The target is the polymerase nucleotidyl transferase domain-containing protein from Rhodopseudomonas palustris; the sequence used here may be one domain of it. No laboratory test stands behind what follows: structures, contacts and effects on binding are all computed.

Target sequence: MLSDPPAVVKPSDALAAHHDRLDAILATFGMTRPRLFGSVARGEDAPGSDLDLLVDAAPGTSLYDFARAEQALERVLGCRVEIVTAGLLAPDVAARIEADLVPLR

The site combines a helix, a neighboring strand and the segment after it. The helix offers greasy Leu63, Tyr64 and Ala67 beside charged Arg68, Glu70, Glu74 and Arg75. The strand runs from Val81 to Val84, next to Arg80, and the following segment, Ala86 to Pro91, is mostly apolar with exposed backbone around Gly87.

The binder is a 70-residue helical miniprotein.

Starting design: MSEEEELKEEVKRLLKKLEEYFERNGADGEELKKIFKELDEMLEKLKEKGFDELAEYLIESVKEIVRRYL

Folding the sequences together gives this model.
């Protein structure tokens, strides 16, 4: 039997199925208060879109932790995840993202 | 050479070090932790000095490298 083709997941659908798990996973990396931005927050996501999350990160959180947290969420959700925090962004970029923010529900 | 240009060259060196780690092995967790300690320290330095575009370049490049190998 041939294997199924790779799934192309609409991130908003993946969130609807799994959103309760995200806080616990993020917490293992010292990350809290996930909030949506980008196409998902605007209701414009499509299959293959990224899931963009802004989080608060504990002091001392490493780029390694961000990379591993992204991978962990990708395995659960089946879509590409980008995790940022305000401290990683230039101030003007952080302010622009703030206009799009939607709480994770 | 300006300080920002000197730090850009160091960012490139660190990114190459990370790429070579993955191309060579990808298994020695202590070596990887040391590389990320250097990357995290550079990021902090870039932010403290206000080199925001270079800091963003570092962050995006690290994430792209990790996606390629993980």
């Amino acid at each position: 039997m041939l294997s199924d083709p790779p799934a192309v997941v609409k991130p908003s659908d993946a969130l609807a199925a799994h959103h309760d798990r995200l806080d616990a996973i993020l917490a293992t990396f010292g990350m809290t208060r996930p909030r949506l931005f980008g196409s998902v927050a605007r209701g414009e996501d499509a299959p293959g879109s990224d899931l963009d999350l802004l989080v608060d990160a504990a002091p001392g959180t490493s780029l390694y932790d961000f990379a591993r947290a992204e991978q962990a969420l990708e395995r659960v959700l089946g879509c590409r995840v980008e995790i940022v925090t305000a401290g990683l962004l230039a101030p003007d970029v952080a302010a622009r993202i703030e206009a799009d923010l939607v709480p994770l529900r | 050479m300006s300080e920002e240009e000197e730090l850009k060259e160091e960012v490139k060196r660190l990114l190459k070090k990370l790429e070579e780690y993955f191309e060579r092995n990808g298994a020695d967790g202590e070596e990887l932790k040391k590389i990320f300690k250097e990357l995290d320290e550079m990021l902090e330095k870039l932010k403290e000095k206000g080199f925001d575009e270079l800091a963003e370049y570092l962050i995006e490049s690290v994430k792209e490298i990790v996606r390629r190998y993980l």

Its second and third helices face the target. On helix 2, Leu32 and Phe36 cover the target's Tyr64, Phe36 and Leu43 touch Leu63, Asp40 hydrogen-bonds to Ser62 and the Leu63 backbone, and Lys47 reaches the Gly87 backbone. On helix 3, Ile59 and Val62 pack against Leu63, Val66 meets Ala67, and Lys63 and Arg67 pair with Glu70. Leu70 ends the chain near Gln71. This design is the first lead.

Trial 1 tests Phe36Tyr/Arg67Ala/Leu70Met on the starting design. It underperforms by a wide margin in silico, and the lead stands. Arg67, late in helix 3, had a salt bridge to the target's Glu70 and a hydrogen bond to the Val81 backbone; Ala67 has neither, being small and uncharged, which probably contributes. Tyr36 keeps Tyr64 but trades Leu63 for Ser62, while Met70 gains contact with Arg68 and Gln71. The three effects cannot be separated.

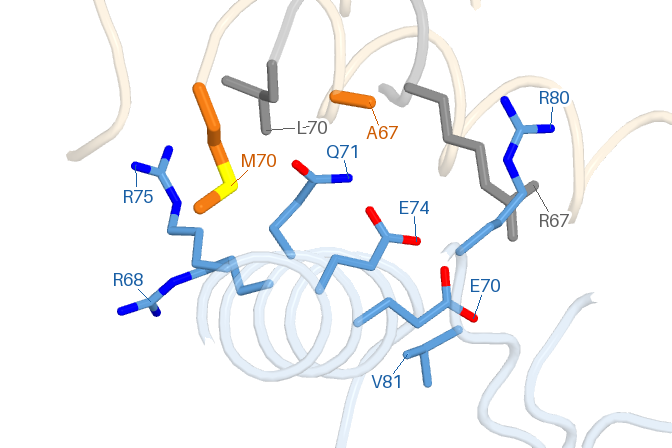
Arg67Ala and Leu70Met near target residues Arg68, Glu70, Gln71, Glu74 and Arg80, with the old side chain gray, the new one orange and the target's residues blue. Each close-up shows one of several predicted models, with close polar atoms joined by dashes; the text counts only contacts that most of the models share.

Trial 2 combines Leu32Ile/Ile59Arg/Lys63Ile on the starting design. The result is less likely to bind, by the model, and is not kept. In mid-helix 3, Lys63 loses its salt bridge to the target's Glu70 and its hydrogen bond to the Ile83 backbone when it becomes uncharged Ile. Arg59 gains a salt bridge to Glu82 but gives up Leu63, and Ile32 has only a marginal touch on Tyr64. Losing the lysine's charge is a likely part of the cost, though not an isolated one.

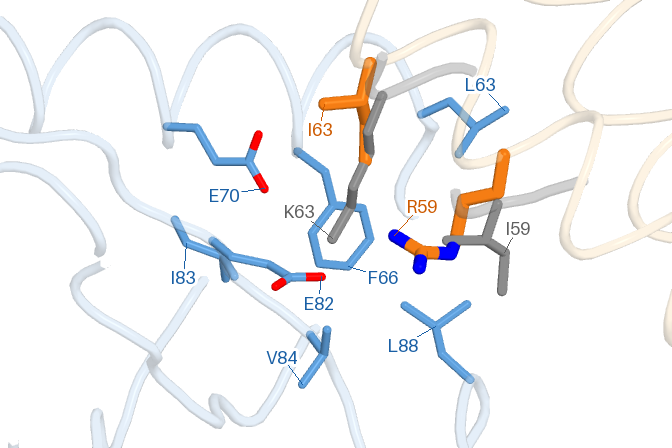
Ile59Arg and Lys63Ile near target residues Leu63, Glu70, Glu82, Ile83 and Leu88.

Trial 3 makes one substitution in the middle of helix 2, Phe36Trp. It underperforms the current lead in silico, so the starting design remains. Phe36 lies across the target's Leu63 and Tyr64; Trp36 holds only Tyr64. Nearby, Leu32 loses Tyr64 and Asp40 loses its hydrogen bond to Ser62. The bulkier ring system may simply be too large for this spot.

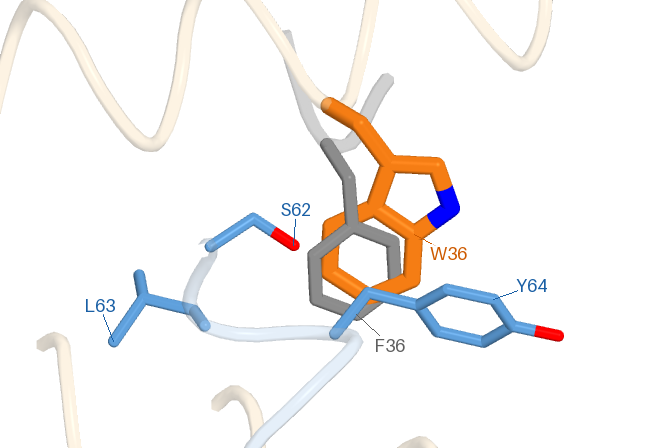
Phe36Trp near target residues Ser62, Leu63 and Tyr64.

Trial 4 also makes a single substitution, Arg67Lys, near the end of helix 3. It outperforms the starting design in silico and becomes the current lead. Arg67 paired with the target's Glu70 but sat close to Arg80, a like charge. Lys67 gives up the hydrogen bond to the Val81 backbone, yet forms salt bridges with both Glu70 and Glu74. A second acidic partner, with less repulsion from Arg80, plausibly accounts for the gain.

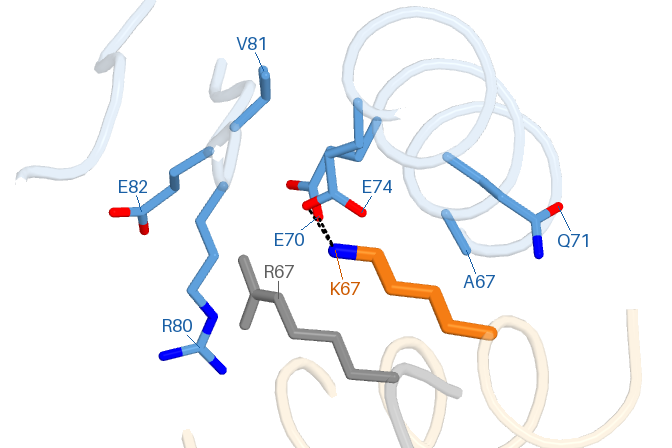
Arg67Lys near target residues Glu70, Glu74, Arg80 and Val81.

Trial 5 places Lys47Arg at the end of helix 2 of the new lead. The model sees practically no difference, and the lead is unchanged. Lys47 hydrogen-bonds to the target's Gly87 backbone; Arg47 uses the Leu88 backbone instead and adds packing on Leu89 and Ala90. Asp40, however, loses its hydrogen bond to Ser62. Both side chains are long and positively charged, which may be why they serve about equally.

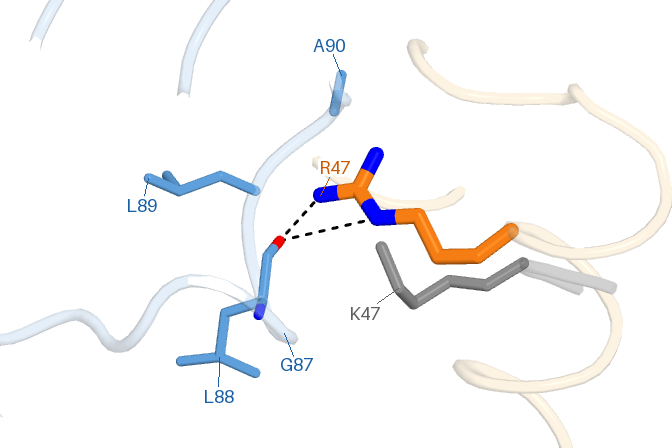
Lys47Arg near target residues Gly87, Leu88, Leu89 and Ala90.

Trial 6 brings together Phe36Tyr/Asp40Asn/Leu70Arg. It is far less likely to bind than the current lead, by the model, and is dropped. No reliable pose emerges, so new contacts cannot be read. At stake are Phe36 on the target's Leu63 and Tyr64, Asp40's hydrogen bonds to Ser62 and the Leu63 backbone, and Leu70's packing on Arg68. Arg70 would put a positive charge near Arg68 and Arg75, a possible source of repulsion, but no one change can be blamed.

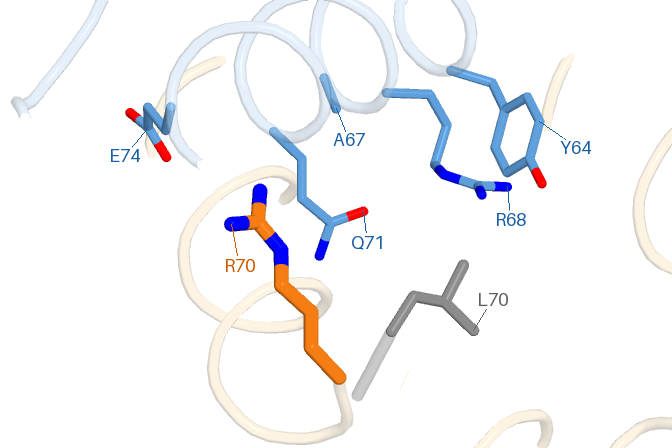
Leu70Arg, laid onto the earlier design's pose, near target residues Arg68, Gln71 and Glu74.

Trial 7 returns to position 36 alone, with Phe36Met. It performs on a par with the current lead in silico and is not carried forward. Met36 touches the same target residues as Phe36, Leu63 and Tyr64, while Lys67 gains a backbone hydrogen bond to Gln71. Methionine is also large and hydrophobic, which probably lets it stand in for the aromatic ring.

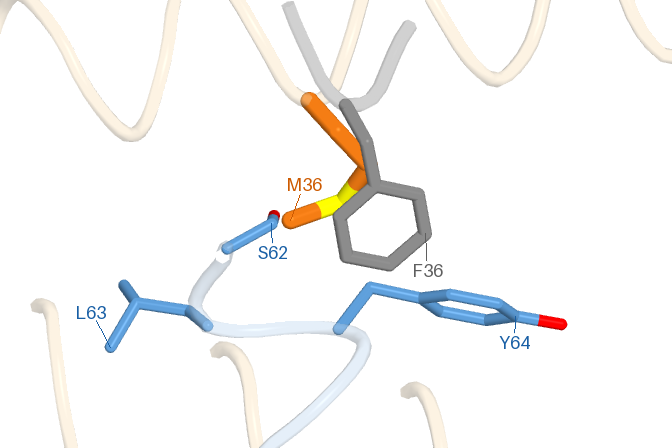
Phe36Met near target residues Ser62, Leu63 and Tyr64.

Trial 8 puts a polar residue at the same place, Phe36Asn. It underperforms the current lead heavily in silico, and the lead stays. Asn36 still meets the target's Tyr64 but no longer Leu63, and Asp40 loses its hydrogen bond to Ser62. A small, polar side chain is likely a poor replacement for greasy bulk here.

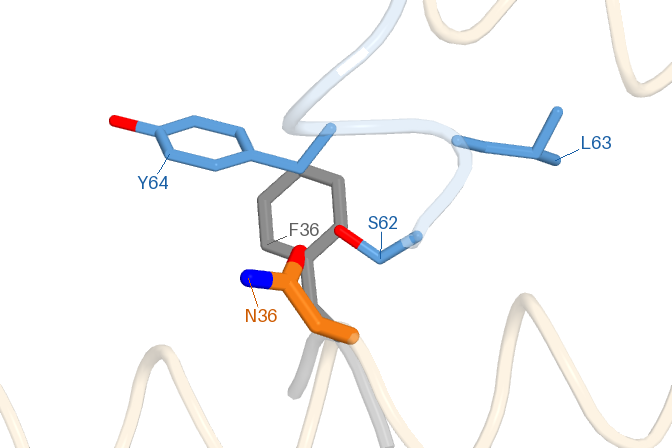
Phe36Asn near target residues Ser62, Leu63 and Tyr64.

Trial 9 changes four interface residues, Leu32Met/Phe36Leu/Lys63Asn/Lys67Met. By the model it is much less likely to bind than the current lead, which is retained. The predicted complex is too uncertain to compare contacts. In the lead, Lys63 and Lys67 both pair with the target's Glu70, and Lys67 also with Glu74. Asn and Met carry no charge, so losing those salt bridges may weigh heavily; the helix 2 changes could matter too.

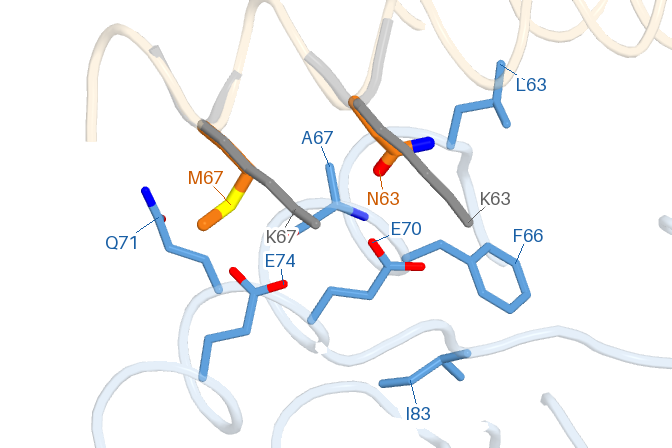
Lys63Asn and Lys67Met, laid onto the earlier design's pose, near target residues Ala67, Glu70, Glu74 and Ile83.

Trial 10 joins Leu32Glu/Val66Trp/Lys67Thr. It falls far below the current lead in silico and goes no further. Again the model finds no dependable pose. Leu32 had covered the target's Tyr64, Val66 had rested on Ala67 and Arg68, and Lys67 had bridged Glu70 and Glu74. The set introduces a charge for a greasy residue, a much larger side chain and an uncharged one for lysine; any of these could hurt, and the trial does not say which.

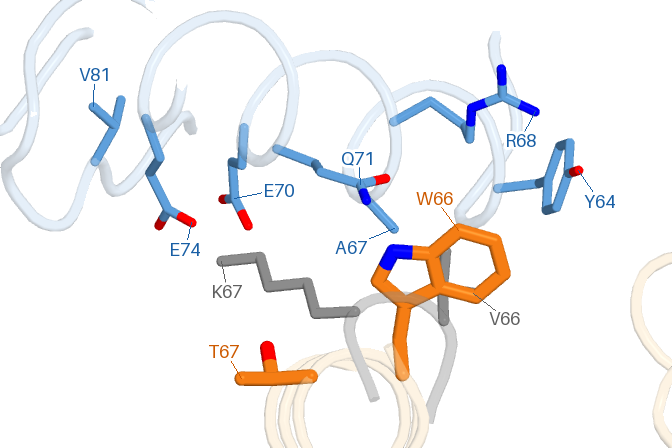
Val66Trp and Lys67Thr near target residues Tyr64, Ala67, Arg68, Glu70 and Glu74.

Trial 11 makes the subtle substitution Leu43Ile, toward the end of helix 2. The variant is less likely to bind than the current lead, by the model, and is set aside. Ile43 still packs on the target's Leu63, but Asp40 loses its hydrogen bonds to both Ser62 and the Leu63 backbone. Since the two side chains match in size and greasiness, the difference in shape may be what disturbs the neighborhood.

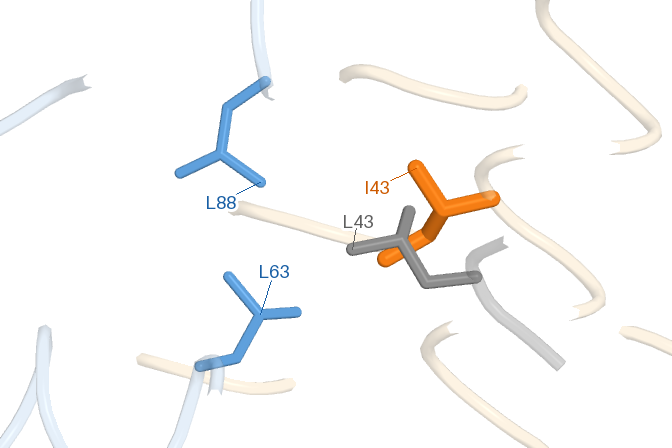
Leu43Ile near target residues Leu63 and Leu88.

Trial 12 tests Leu32Phe, near the start of helix 2. It underperforms the current lead in silico, which therefore stays. Both Leu32 and Phe32 pack on the target's Tyr64, and no other contact change is listed. The contacts do not explain the drop; the larger ring may fit less comfortably.

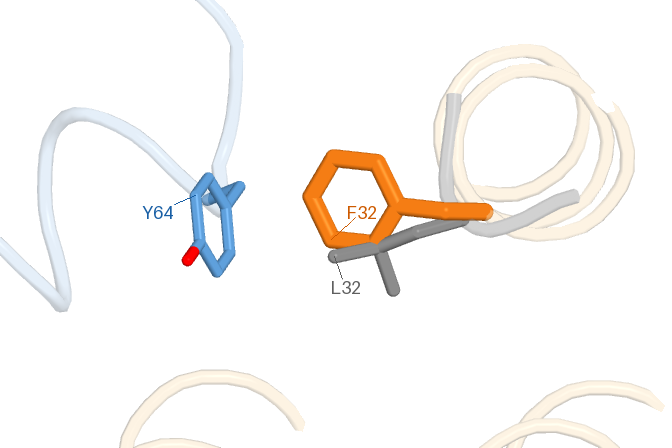
Leu32Phe near target residue Tyr64.

Trial 13 combines Phe36Met/Asp52Tyr/Leu70Val. It outperforms the current lead in silico and replaces it. At the start of helix 3, Asp52 had no steady contact in that lead, whereas Tyr52 packs on the target's Ala90 and Pro91, a plausible benefit from an aromatic ring on an apolar patch. Met36 keeps Leu63 and Tyr64. Val70 keeps Arg68 but loses the backbone hydrogen bonds to Gln71 and Arg75, while Lys67 gains one to Gln71. Phe36Met alone was neutral, but the credit cannot be divided further.

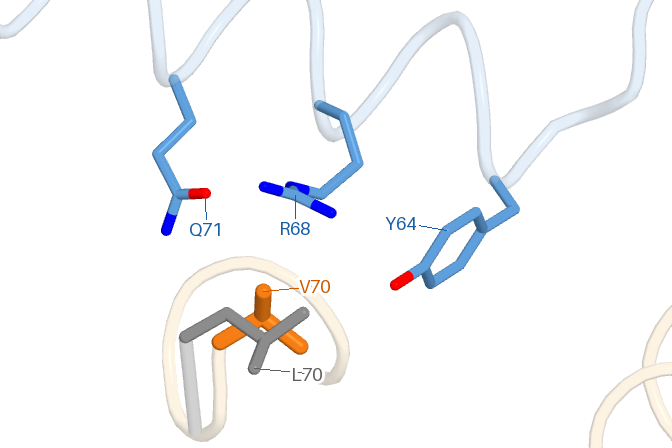
Leu70Val near target residues Tyr64, Arg68 and Gln71.

Trial 14 adds Lys17Glu/Leu43His/Lys47Arg/Glu60Lys to that design. It is more likely to bind, by the model, and becomes the current lead. His43 packs on the target's Leu88 as well as Leu63, the only contact Leu43 had. Arg47 hydrogen-bonds to the backbones of Gly87 and Leu89, where Lys47 reached only Gly87's. Positions 17 and 60 have no steady target contact before or after. Broader reach at 43 and 47 may help, but the four substitutions are not separated.

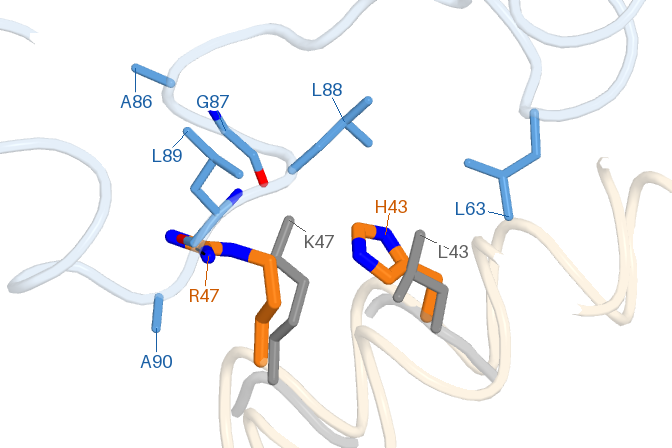
Lys47Arg and Leu43His near target residues Leu63, Gly87, Leu88 and Leu89.

Trial 15 tests Leu32Phe/Arg47Pro/Ile59Val on the new lead. It underperforms in silico, and the lead holds. Pro47 packs on the target's Leu88 but loses Arg47's hydrogen bonds to the Gly87 and Leu89 backbones, which its side chain cannot form. Val59, shorter than Ile59, keeps Leu63 but not Leu88. Phe32 still meets Tyr64, and Tyr52 gains Leu89. The lost hydrogen bonds are a likely factor among several.

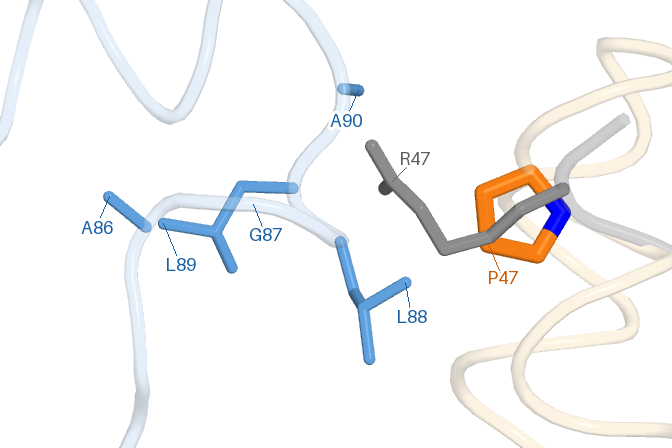
Arg47Pro near target residues Gly87, Leu88, Leu89 and Ala90.

Trial 16 joins Met36His/Asp40Asn/Lys63Leu. The model rates it far less likely to bind than the current lead, which remains. Leu63 of the binder still packs on the target's Ala67, but the salt bridge to Glu70 and the hydrogen bond to the Ile83 backbone vanish with the lysine's charge, a probable contributor. His36 swaps the target's Leu63 for Ser62, Asn40 loses Ser62, and Leu32 loses Tyr64.

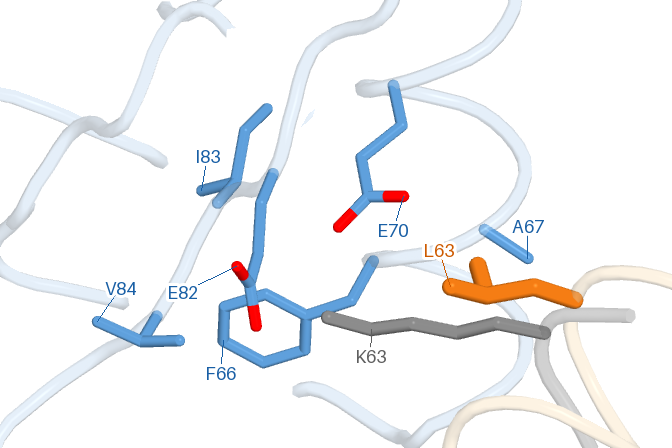
Lys63Leu near target residues Ala67, Glu70, Glu82 and Ile83.

Trial 17 combines Asp40Trp/Val62Tyr/Lys67Thr. It trails the current lead by a wide margin in silico and is discarded. With no trustworthy pose, only the starting roles are clear: Asp40 hydrogen-bonds to the target's Ser62 and Leu63 backbone, Val62 packs on Leu63, and Lys67 bridges Glu70 and Glu74. Two much larger side chains and a lost positive charge could each contribute.

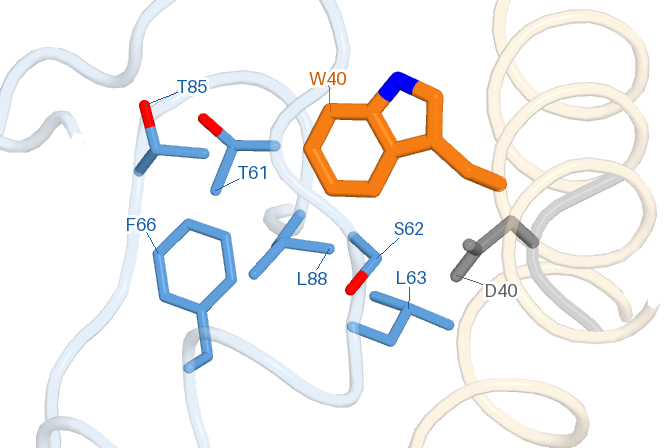
Asp40Trp near target residues Thr61, Ser62, Leu63 and Leu88.

Trial 18 makes Asn25Gly/His43Leu/Lys45Ile/Tyr57Phe. It comes out level with the current lead in silico, and the lead is kept. Leu43 holds the target's Leu63 but gives up His43's contact with Leu88. The other three positions have no steady target contact in either design. The loss at 43 may matter little, or be offset elsewhere; the contacts do not decide.

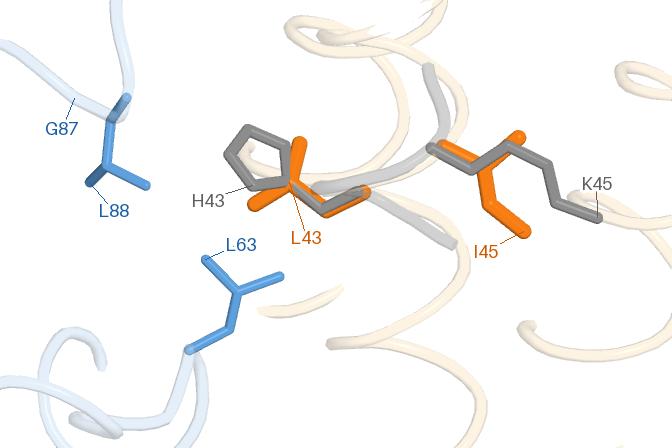
His43Leu and Lys45Ile near target residues Leu63, Gly87 and Leu88.

Trial 19 tests Leu39Tyr/Asp40Asn/Glu64Lys/Lys67Tyr. It is far less likely to bind than the current lead, by the model, and is not adopted. Tyr67 packs on the target's Ala67, Glu70 and Gln71 and hydrogen-bonds to Glu70, but without a positive charge it cannot keep the salt bridges to Glu70 and Glu74, a likely cost. Asn40 moves its hydrogen bond to the Thr61 backbone, and Met36 exchanges Leu63 for Ser62. Tyr39 barely meets Leu63, as Leu39 did, and position 64 has no steady contact.

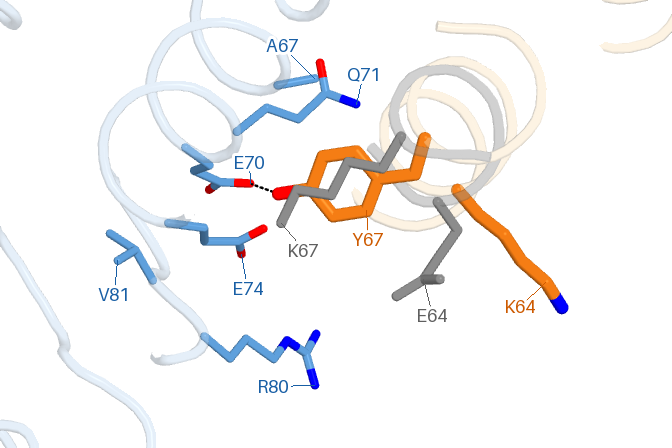
Lys67Tyr and Glu64Lys near target residues Ala67, Glu70, Gln71, Glu74 and Arg80.

The best design overall is the lead set in trial 14, which the model rates far more likely to bind than the starting design.

Final design: MSEEEELKEEVKRLLKELEEYFERNGADGEELKKIMKELDEMHEKLREKGFYELAEYLIKSVKEIVKRYV

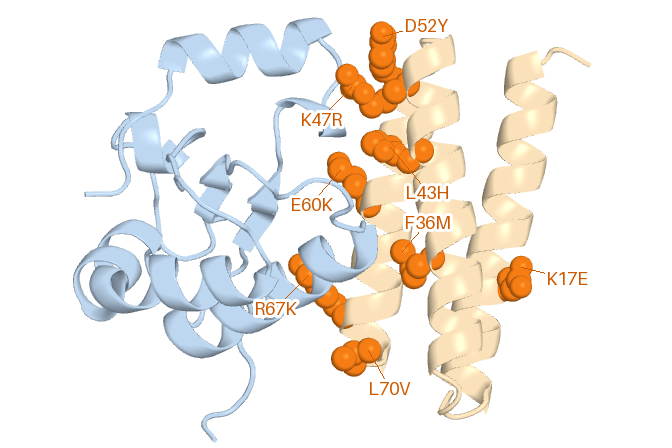
The whole final complex, with the target pale blue, the binder pale orange and the side chains that differ from the start shown as orange spheres.

Taken together, the predictions favor a greasy stripe flanked by charge. For the target's Leu63 and Tyr64, they favor Leu at 32 over Phe, and Phe or Met at 36 over Trp or Asn. Ile59 and Val62 extend that stripe, though their replacements were tried only in combinations.

Beside it, the target's Glu70 and Glu74 call for positive charge. Lys67 is the clearest case: it beats Arg on its own, and every uncharged replacement belongs to a set that fares far worse. Lys63 looks similarly useful, with the same caution about combined changes. Asp40 suits Ser62 and the Leu63 backbone, and each set that replaces it falls far behind.

Toward Gly87 and Leu89, a long, positively charged side chain at 47 is favored, with Lys and Arg equal when swapped alone. Tyr52 on Ala90 and Pro91 appears promising but unisolated. At 43, Leu outdoes Ile, while His against Leu is unsettled; at 70, Val appears in a better set, Met and Arg only in much poorer ones. The predictions advise against polar or oversized residues at 36 and against giving up the lysines that face the acidic pair.